The target is an NmrA-like domain-containing protein from rosids.

Target sequence: MKEGCSKVCVTGASGCIASSLVKKLLAKGHSVHATLRDLKNESKVSLLKSLPQSEGKLVLFEADIYNPNDFDLAIEGYEFVFHQYKNTSEAAVAASKSIALSCVRAGTVKRLIYIASVVSASSLNKISVRLLLE

Starting nanobody sequence (both chains are numbered sequentially): EVQLVESGGRLVRTGGSLRLSCAASGDISSIYTMGWFRQAPGKEREVVAEISWIGGDTWHADFVKGRFTISRDNAKNTVYLQMNSLKPEDTAVYYCAALYQGSNGRAKRHWGQGTQVTVSS

The two are predicted to dock like this:
């Protein structure tokens, strides 16, 4: 029984930072739920499915920020949520609020970690990422 | 589509043991995980344990660690929940659930009808 493995959700997994995070989480043996806006984007879907250790550990979800409940299934039962979005906009703010509300509804989320596109994690975020990746 | 049939729920005394079963049939090749959730009267449904369909890795919620164990019989496509050291707080309807890939490529969760577990003092 692998007691150090966690259940981690990564939103916006089509982004470069988010897809690299998914790769690292899978390499450490975590179970990963990854959301993409469009599952018909073959290059990103194929890339994520080809990652080492993805079979049996990675589940892809289609989630659209314009549908507030789209993230509930991906977050339900999961312990850590990394939120990634590509643009700063009203839609990006709405998505962050929707993710936070979904985390509250799930009741299992220990940490919600916000990842901006080019900004590295803060010291708190670095600690959380280090614990999951170590 | 996936079909799930739970069985095994009954009345047991505090400290007792019980094993729940969930038989999966239908399009089981699309299953990512199987798991157990529970819902007590007046409370939100909560995840209890999950098992990956490929690889068989397990996860258990903190409130049941050391007491409940999820397992799978690959030959029967059946998932079990062994429940030991039962407490009155474990009283709930227990649902088997499958997370699977639907025909449109989107993940979906299918629920069984539930089996009642009642733990008396």
């Amino acid at each position: 029984m692998k007691e150090g493995c966690s259940k981690v959700c990564v939103t916006g997994a089509s982004g470069c930072i988010a897809s690299s995070l998914v790769k690292k989480l899978l390499a450490k043996g975590h179970s990963v739920h990854a959301t993409l806006r469009d599952l018909k984007n073959e290059s990103k879907v194929s890339l994520l499915k080809s990652l080492p250790q993805s079979e049996g550990k990675l589940v892809l979800f289609e989630a659209d920020i314009y549908n507030p409940n789209d993230f509930d299934l991906a977050i339900e039962g999961y312990e850590f949520v990394f939120h990634q979005y590509k643009n700063t906009s009203e839609a990006a703010v709405a998505a962050s609020k929707s993710i936070a509300l979904s985390c509250v509804r799930a009741g299992t989320v220990k940490r919600l970690i916000y990842i901006a596109s080019v900004v590295s994690a803060s010291s708190l975020n670095k600690i959380s990422v280090r614990l999951l990746l170590e | 589509e996936v079909q799930l049939v739970e069985s095994g729920g009954r009345l047991v005394r505090t400290g007792g043991s019980l094993r729940l079963s969930c038989a999966a049939s239908g399009d089981i090749s699309s299953i990512y995980t199987m798991g157990w959730f529970r819902q007590a009267p007046g409370k939100e449904r909560e995840v209890v344990a999950e098992i990956s369909w490929i690889g068989g890795d397990t996860w258990h919620a903190d409130f049941v660690k050391g007491r409940f164990t999820i397992s799978r019989d690959n030959a029967k496509n059946t998932v079990y929940l062994q429940m030991n050291s039962l407490k009155p707080e474990d009283t709930a309807v227990y649902y088997c659930a499958a997370l699977y890939q639907g025909s449109n490529g989107r993940a979906k969760r299918h629920w069984g009808q539930g089996t009642q577990v009642t733990v008396s003092s």

All structures and outcomes described here come from computational prediction, not from measurement.

## Variant 1: D57→Q and K108→I

With D57→Q in CDR2 and K108→I in CDR3, predicted affinity is sharply down from the starting design, which serves as the first template. There, binder D57 forms a salt bridge with target K57, while binder K108 only grazes target L73. The variant cannot be placed reliably on the target, and the loss cannot be assigned to either change. Neither is kept.

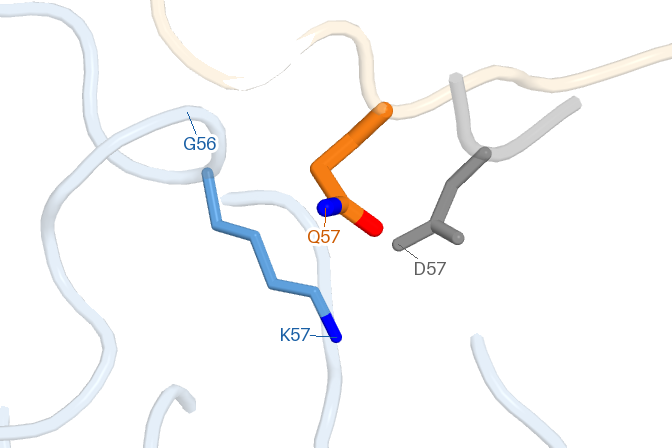
D57→Q near target G56 and K57, with the old side chain in gray, the new one in orange and target residues in blue. Each close-up shows one of several predicted models, with close polar atoms joined by dashes; only those that persist from model to model count as bonds in the text.

## Variant 2: S52→D

The S52→D variant seems, in the prediction, to bind far less strongly than the template. This CDR2 serine hydrogen-bonds to the backbone of target G56, whereas aspartate yields no dependable binding mode. A charged group may be costly to bury at this spot, and serine stays.

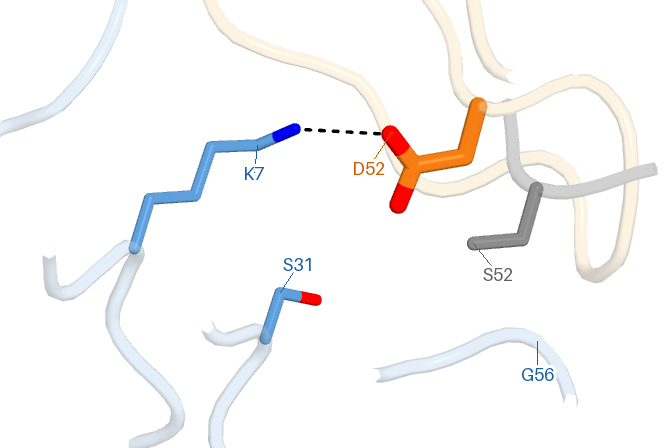
S52→D beside target K7, S31 and G56.

## Variant 3: W59→Y

The change under evaluation is W59→Y in CDR2, and the result is predicted to be a much looser binder. The tryptophan lies against target K7 and E79; with tyrosine, no convincing complex emerges. Aromatic character alone appears insufficient, perhaps because the broader indole better covers these long side chains. The template is unchanged.

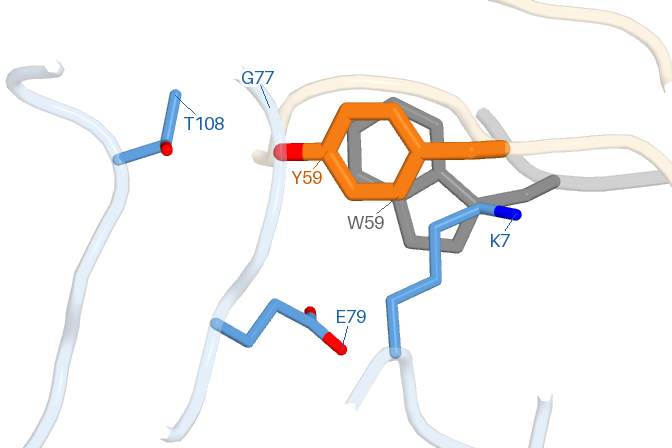
W59→Y among target K7, G77, E79 and T108.

## Variant 4: M34→I and T58→R

Once M34→I in CDR1 and T58→R in CDR2 are introduced, the modelled interaction strengthens. Binder position 34 has no persistent target contact before or after, and at position 58 a marginal contact with target M1 gives way to no stable one. The contacts do not explain the gain, and neither change can be credited alone. Both enter the template.

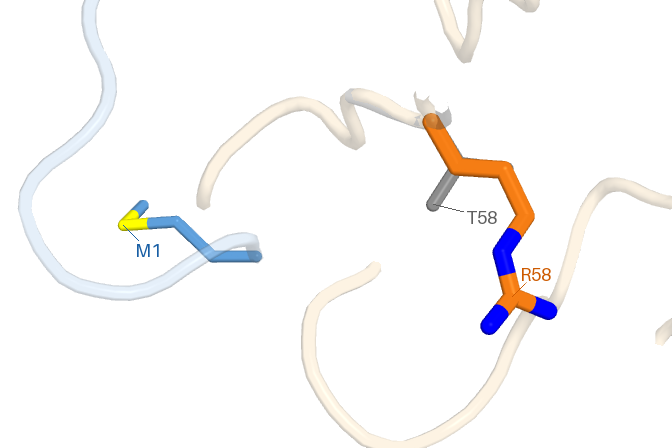
T58→R near target M1.

## Variant 5: E50→W

For E50→W in CDR2, computed affinity drops steeply. Binder E50 rests against target K7 and forms a salt bridge with it, while the variant has no well-defined placement. Tryptophan removes the complementary charge and adds bulk, either of which could be responsible. Glutamate is retained.

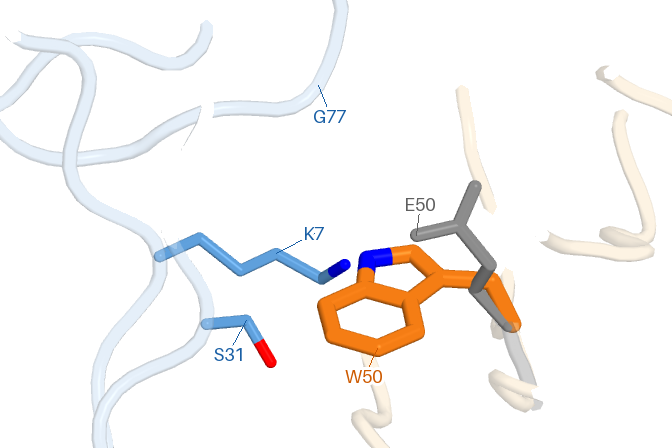
E50→W overlaid on the earlier design's pose, with target K7, S31 and G77.

## Variant 6: N104→D

It appears from the model that the N104→D variant binds more strongly than the template. Neither asparagine nor aspartate at this CDR3 position makes lasting contact with the target, so direct contacts offer no explanation. An effect on loop conformation or overall charge is possible. The change is carried forward.

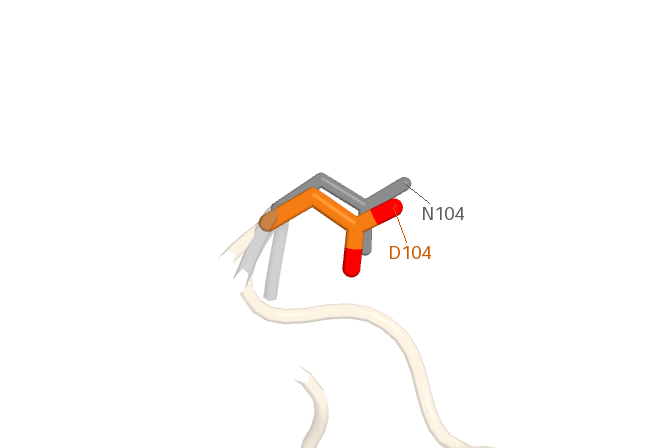
N104→D, with no target residue close enough to be drawn.

## Variant 7: K108→L

Here the change is K108→L in CDR3, and the resulting binder is expected to hold the target more loosely. Leucine, like the lysine it replaces, only brushes target L73, so the added hydrophobicity brings no real packing. These contacts leave the decline unexplained, and the template keeps lysine.

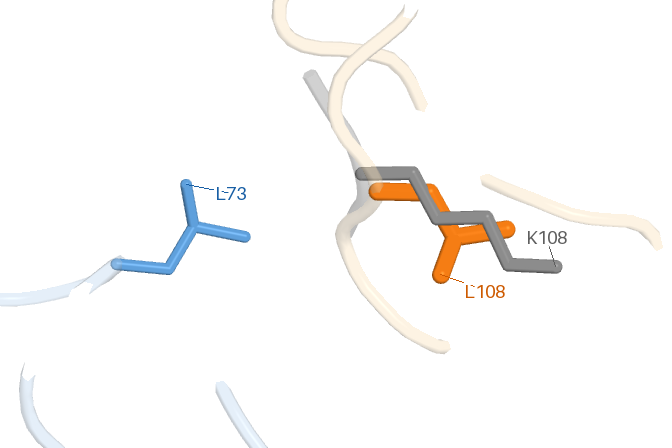
K108→L beside target L73.

## Variant 8: R109→L

When R109→L is made in CDR3, the predicted interaction weakens greatly. Binder R109 leans on target L73 and forms a salt bridge with target E76; the variant finds no reliable orientation. Arginine probably suits this mixed surface because it combines an aliphatic stem with a positive tip, which leucine lacks. The change is discarded.

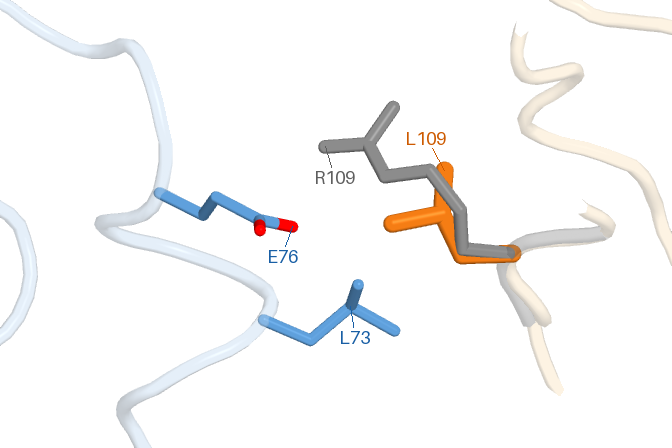
R109→L overlaid on the earlier design's pose, with target L73 and E76.

## Variant 9: S52→F

With S52→F in CDR2, predicted affinity is up. The serine's hydrogen bond to the target G56 backbone is exchanged for packing of the ring against target M1 and S31. Nearby, binder D57 now packs against target M1 and K57, and binder R58 gains a backbone-to-backbone hydrogen bond with target M1. Binder E50 loses its packing on target K7 but keeps the salt bridge.

The ring plausibly helps seat the target's N-terminus against CDR2, outweighing the lost contacts. F52 joins the template.

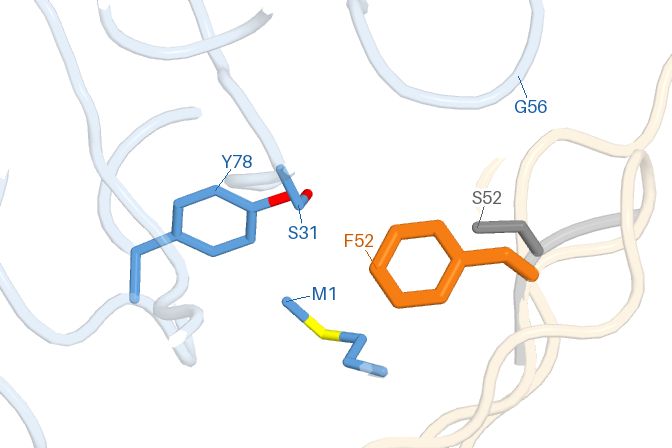
S52→F among target M1, S31, G56 and Y78.

## Variant 10: I54→H and W59→N

The variant carrying I54→H and W59→N in CDR2 seems, as modelled, to bind much less strongly. In the template, binder I54 lies against target E55 and G56, and binder W59 against target M1, K7 and E79. With both made more polar, no credible complex is obtained. Loss of nonpolar surface is a likely cause, although the individual effects cannot be separated. Neither change is adopted.

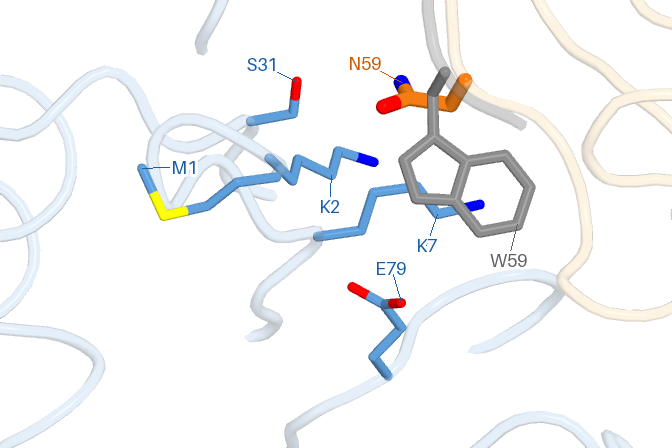
W59→N near target M1, K2, K7, S31 and E79.

## Variant 11: D57→W and R58→F

The pair under evaluation is D57→W and R58→F in CDR2, and it gives a far looser predicted binder. W57 loses the salt bridge to target K57 but packs against that residue and target K2, E3 and G4. Binder F58 covers target M1, K2 and E3, and its backbone hydrogen bonding moves from target M1 to K2 and G4.

The rearrangement spreads: binder I51 meets target M1 as binder F52 and W59 leave it, F52 gains target G56 and K57, and binder E50 loses its salt bridge with target K7. The new packing apparently cannot repay the disrupted interactions, and the template stands.

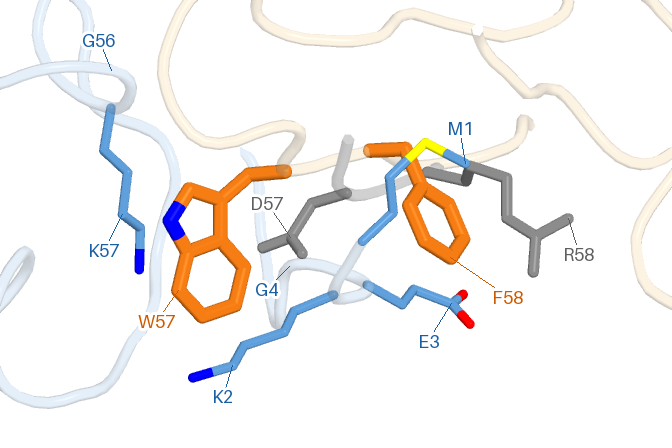
D57→W and R58→F with target M1, K2, E3, G4, G56 and K57.

## Variant 12: W59→K

Once W59→K is introduced in CDR2, the computed interaction weakens severely. Tryptophan's packing against target M1, K7 and E79 gives way to an uncertain placement of the whole binder. Lysine could in principle pair with target E79, but it would also approach the like-charged target K7, and it lacks the broad face this position seems to need. Tryptophan remains.

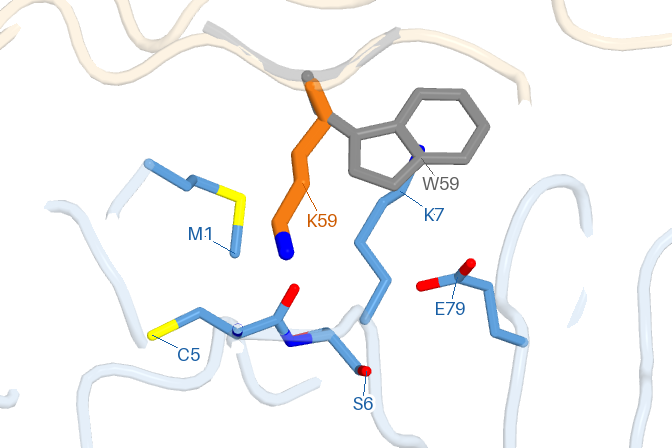
W59→K overlaid on the earlier design's pose, with target M1, C5, S6, K7 and E79.

## Variant 13: D57→T

For D57→T in CDR2, predicted affinity is essentially flat. Aspartate's packing and its salt bridge with target K57 are replaced by glancing contacts with target K2, E3, G4, S31, G56 and K57. Binder F52, R58 and W59 all release target M1, while F52 gains packing on target G56 and K57, which may compensate. The salt bridge thus appears dispensable in this setting, but without a gain the template keeps D57.

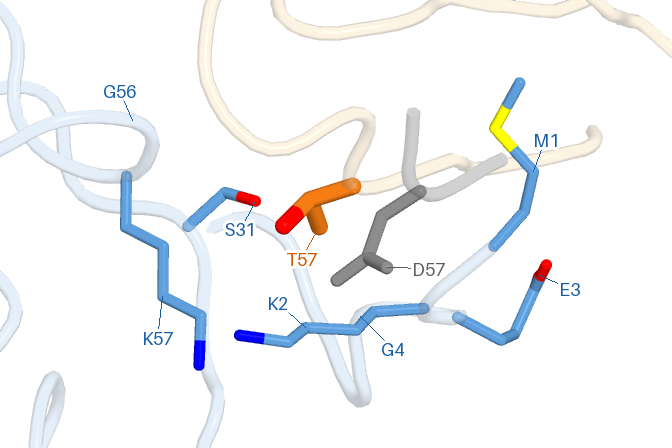
D57→T among target M1, K2, E3, G4, S31, G56 and K57.

## Variant 14: F52→L

The prediction suggests that the F52→L variant binds far less strongly than the template. This CDR2 side chain now meets target K57 instead of M1 and S31. Binder D57 loses its packing on target M1 and K57, and binder R58 its backbone hydrogen bond with target M1. The size and flat shape of phenylalanine therefore seem to matter beyond hydrophobicity, and it is retained.

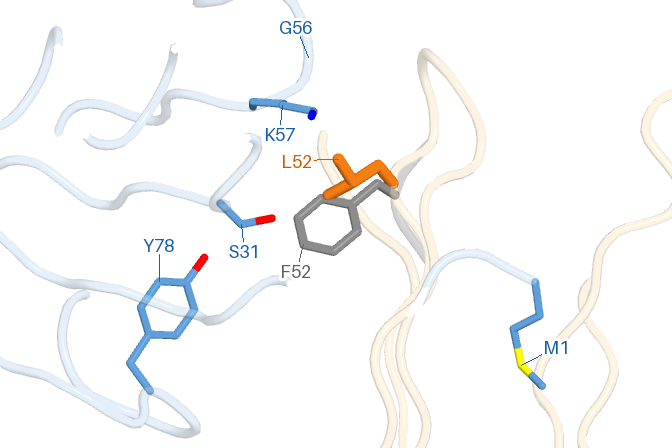
F52→L near target M1, S31, G56, K57 and Y78.

## Variant 15: R106→K

The change considered is R106→K in CDR3, and the resulting binder is predicted to be about as tight as the template. Lysine preserves the salt bridge with target E62, though not arginine's packing against it. Positive charge is probably the main contribution here. The template keeps R106.

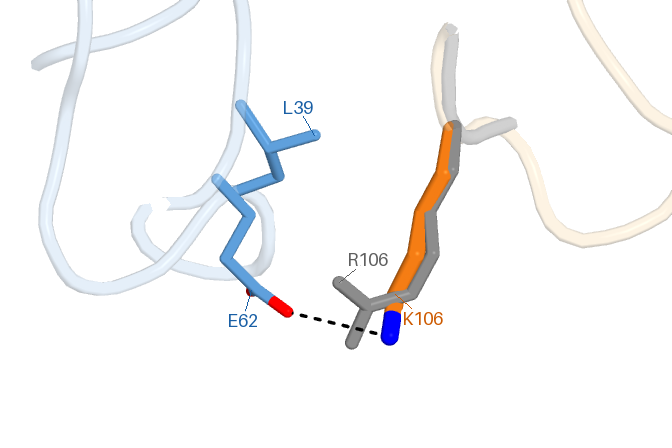
R106→K beside target L39 and E62.

## Variant 16: E50→W and K108→A

After E50→W in CDR2 and K108→A in CDR3 are introduced, the modelled interaction weakens drastically. The template has a salt bridge from binder E50 to target K7 and a faint contact from binder K108 to target L73; the variant has no trustworthy bound arrangement. E50→W alone causes a large loss in variant 5 and may suffice here, leaving the alanine's effect unknown. Neither is kept.

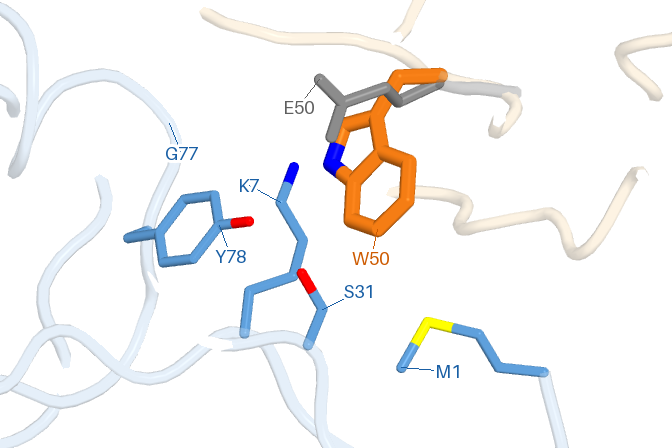
E50→W overlaid on the earlier design's pose, with target M1, K7, S31, G77 and Y78.

## The final design and the target's preferences

The best design is variant 9, which carries M34→I, S52→F, T58→R and N104→D. It is predicted to bind far better than the starting nanobody, although its interface is modelled with only moderate confidence.

Final sequence: EVQLVESGGRLVRTGGSLRLSCAASGDISSIYTIGWFRQAPGKEREVVAEIFWIGGDRWHADFVKGRFTISRDNAKNTVYLQMNSLKPEDTAVYYCAALYQGSDGRAKRHWGQGTQVTVSS

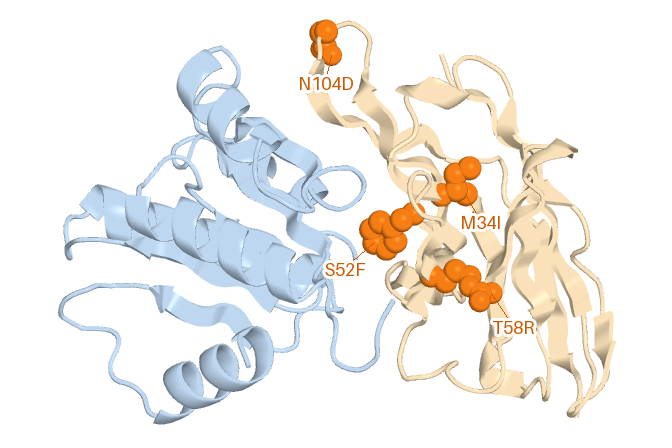
The whole final complex, with the target in pale blue, the binder in pale orange and side chains that differ from the start as orange spheres.

The predictions favor a binder that combines aromatic packing with complementary charges. In CDR2, they prefer phenylalanine at 52 against target M1 and S31, tryptophan at 59 across target M1, K7 and E79, and glutamate at 50 opposite target K7. Position 57 accepts aspartate or threonine. In CDR3, they favor arginine at 109 for target L73 and E76, and either arginine or lysine at 106 for target E62. Binder D104 and the I34 and R58 pair are also favored, for reasons the contacts do not reveal.

Further packing comes from binder Y32, L99 and A107 on the hydrophobic patch of target V59, F61 and L73, and from binder I54 on target E55 and G56. Framework F37, V47 and D62 meet target E76, G77 and K110, respectively. None of these binder positions is varied alone, so their preferences remain open.

In the binder, the predictions disfavor aspartate or leucine at 52, smaller replacements for W59, tryptophan at 50, leucine at 108 or 109, and paired aromatics at 57 and 58, even though that pair creates new contacts.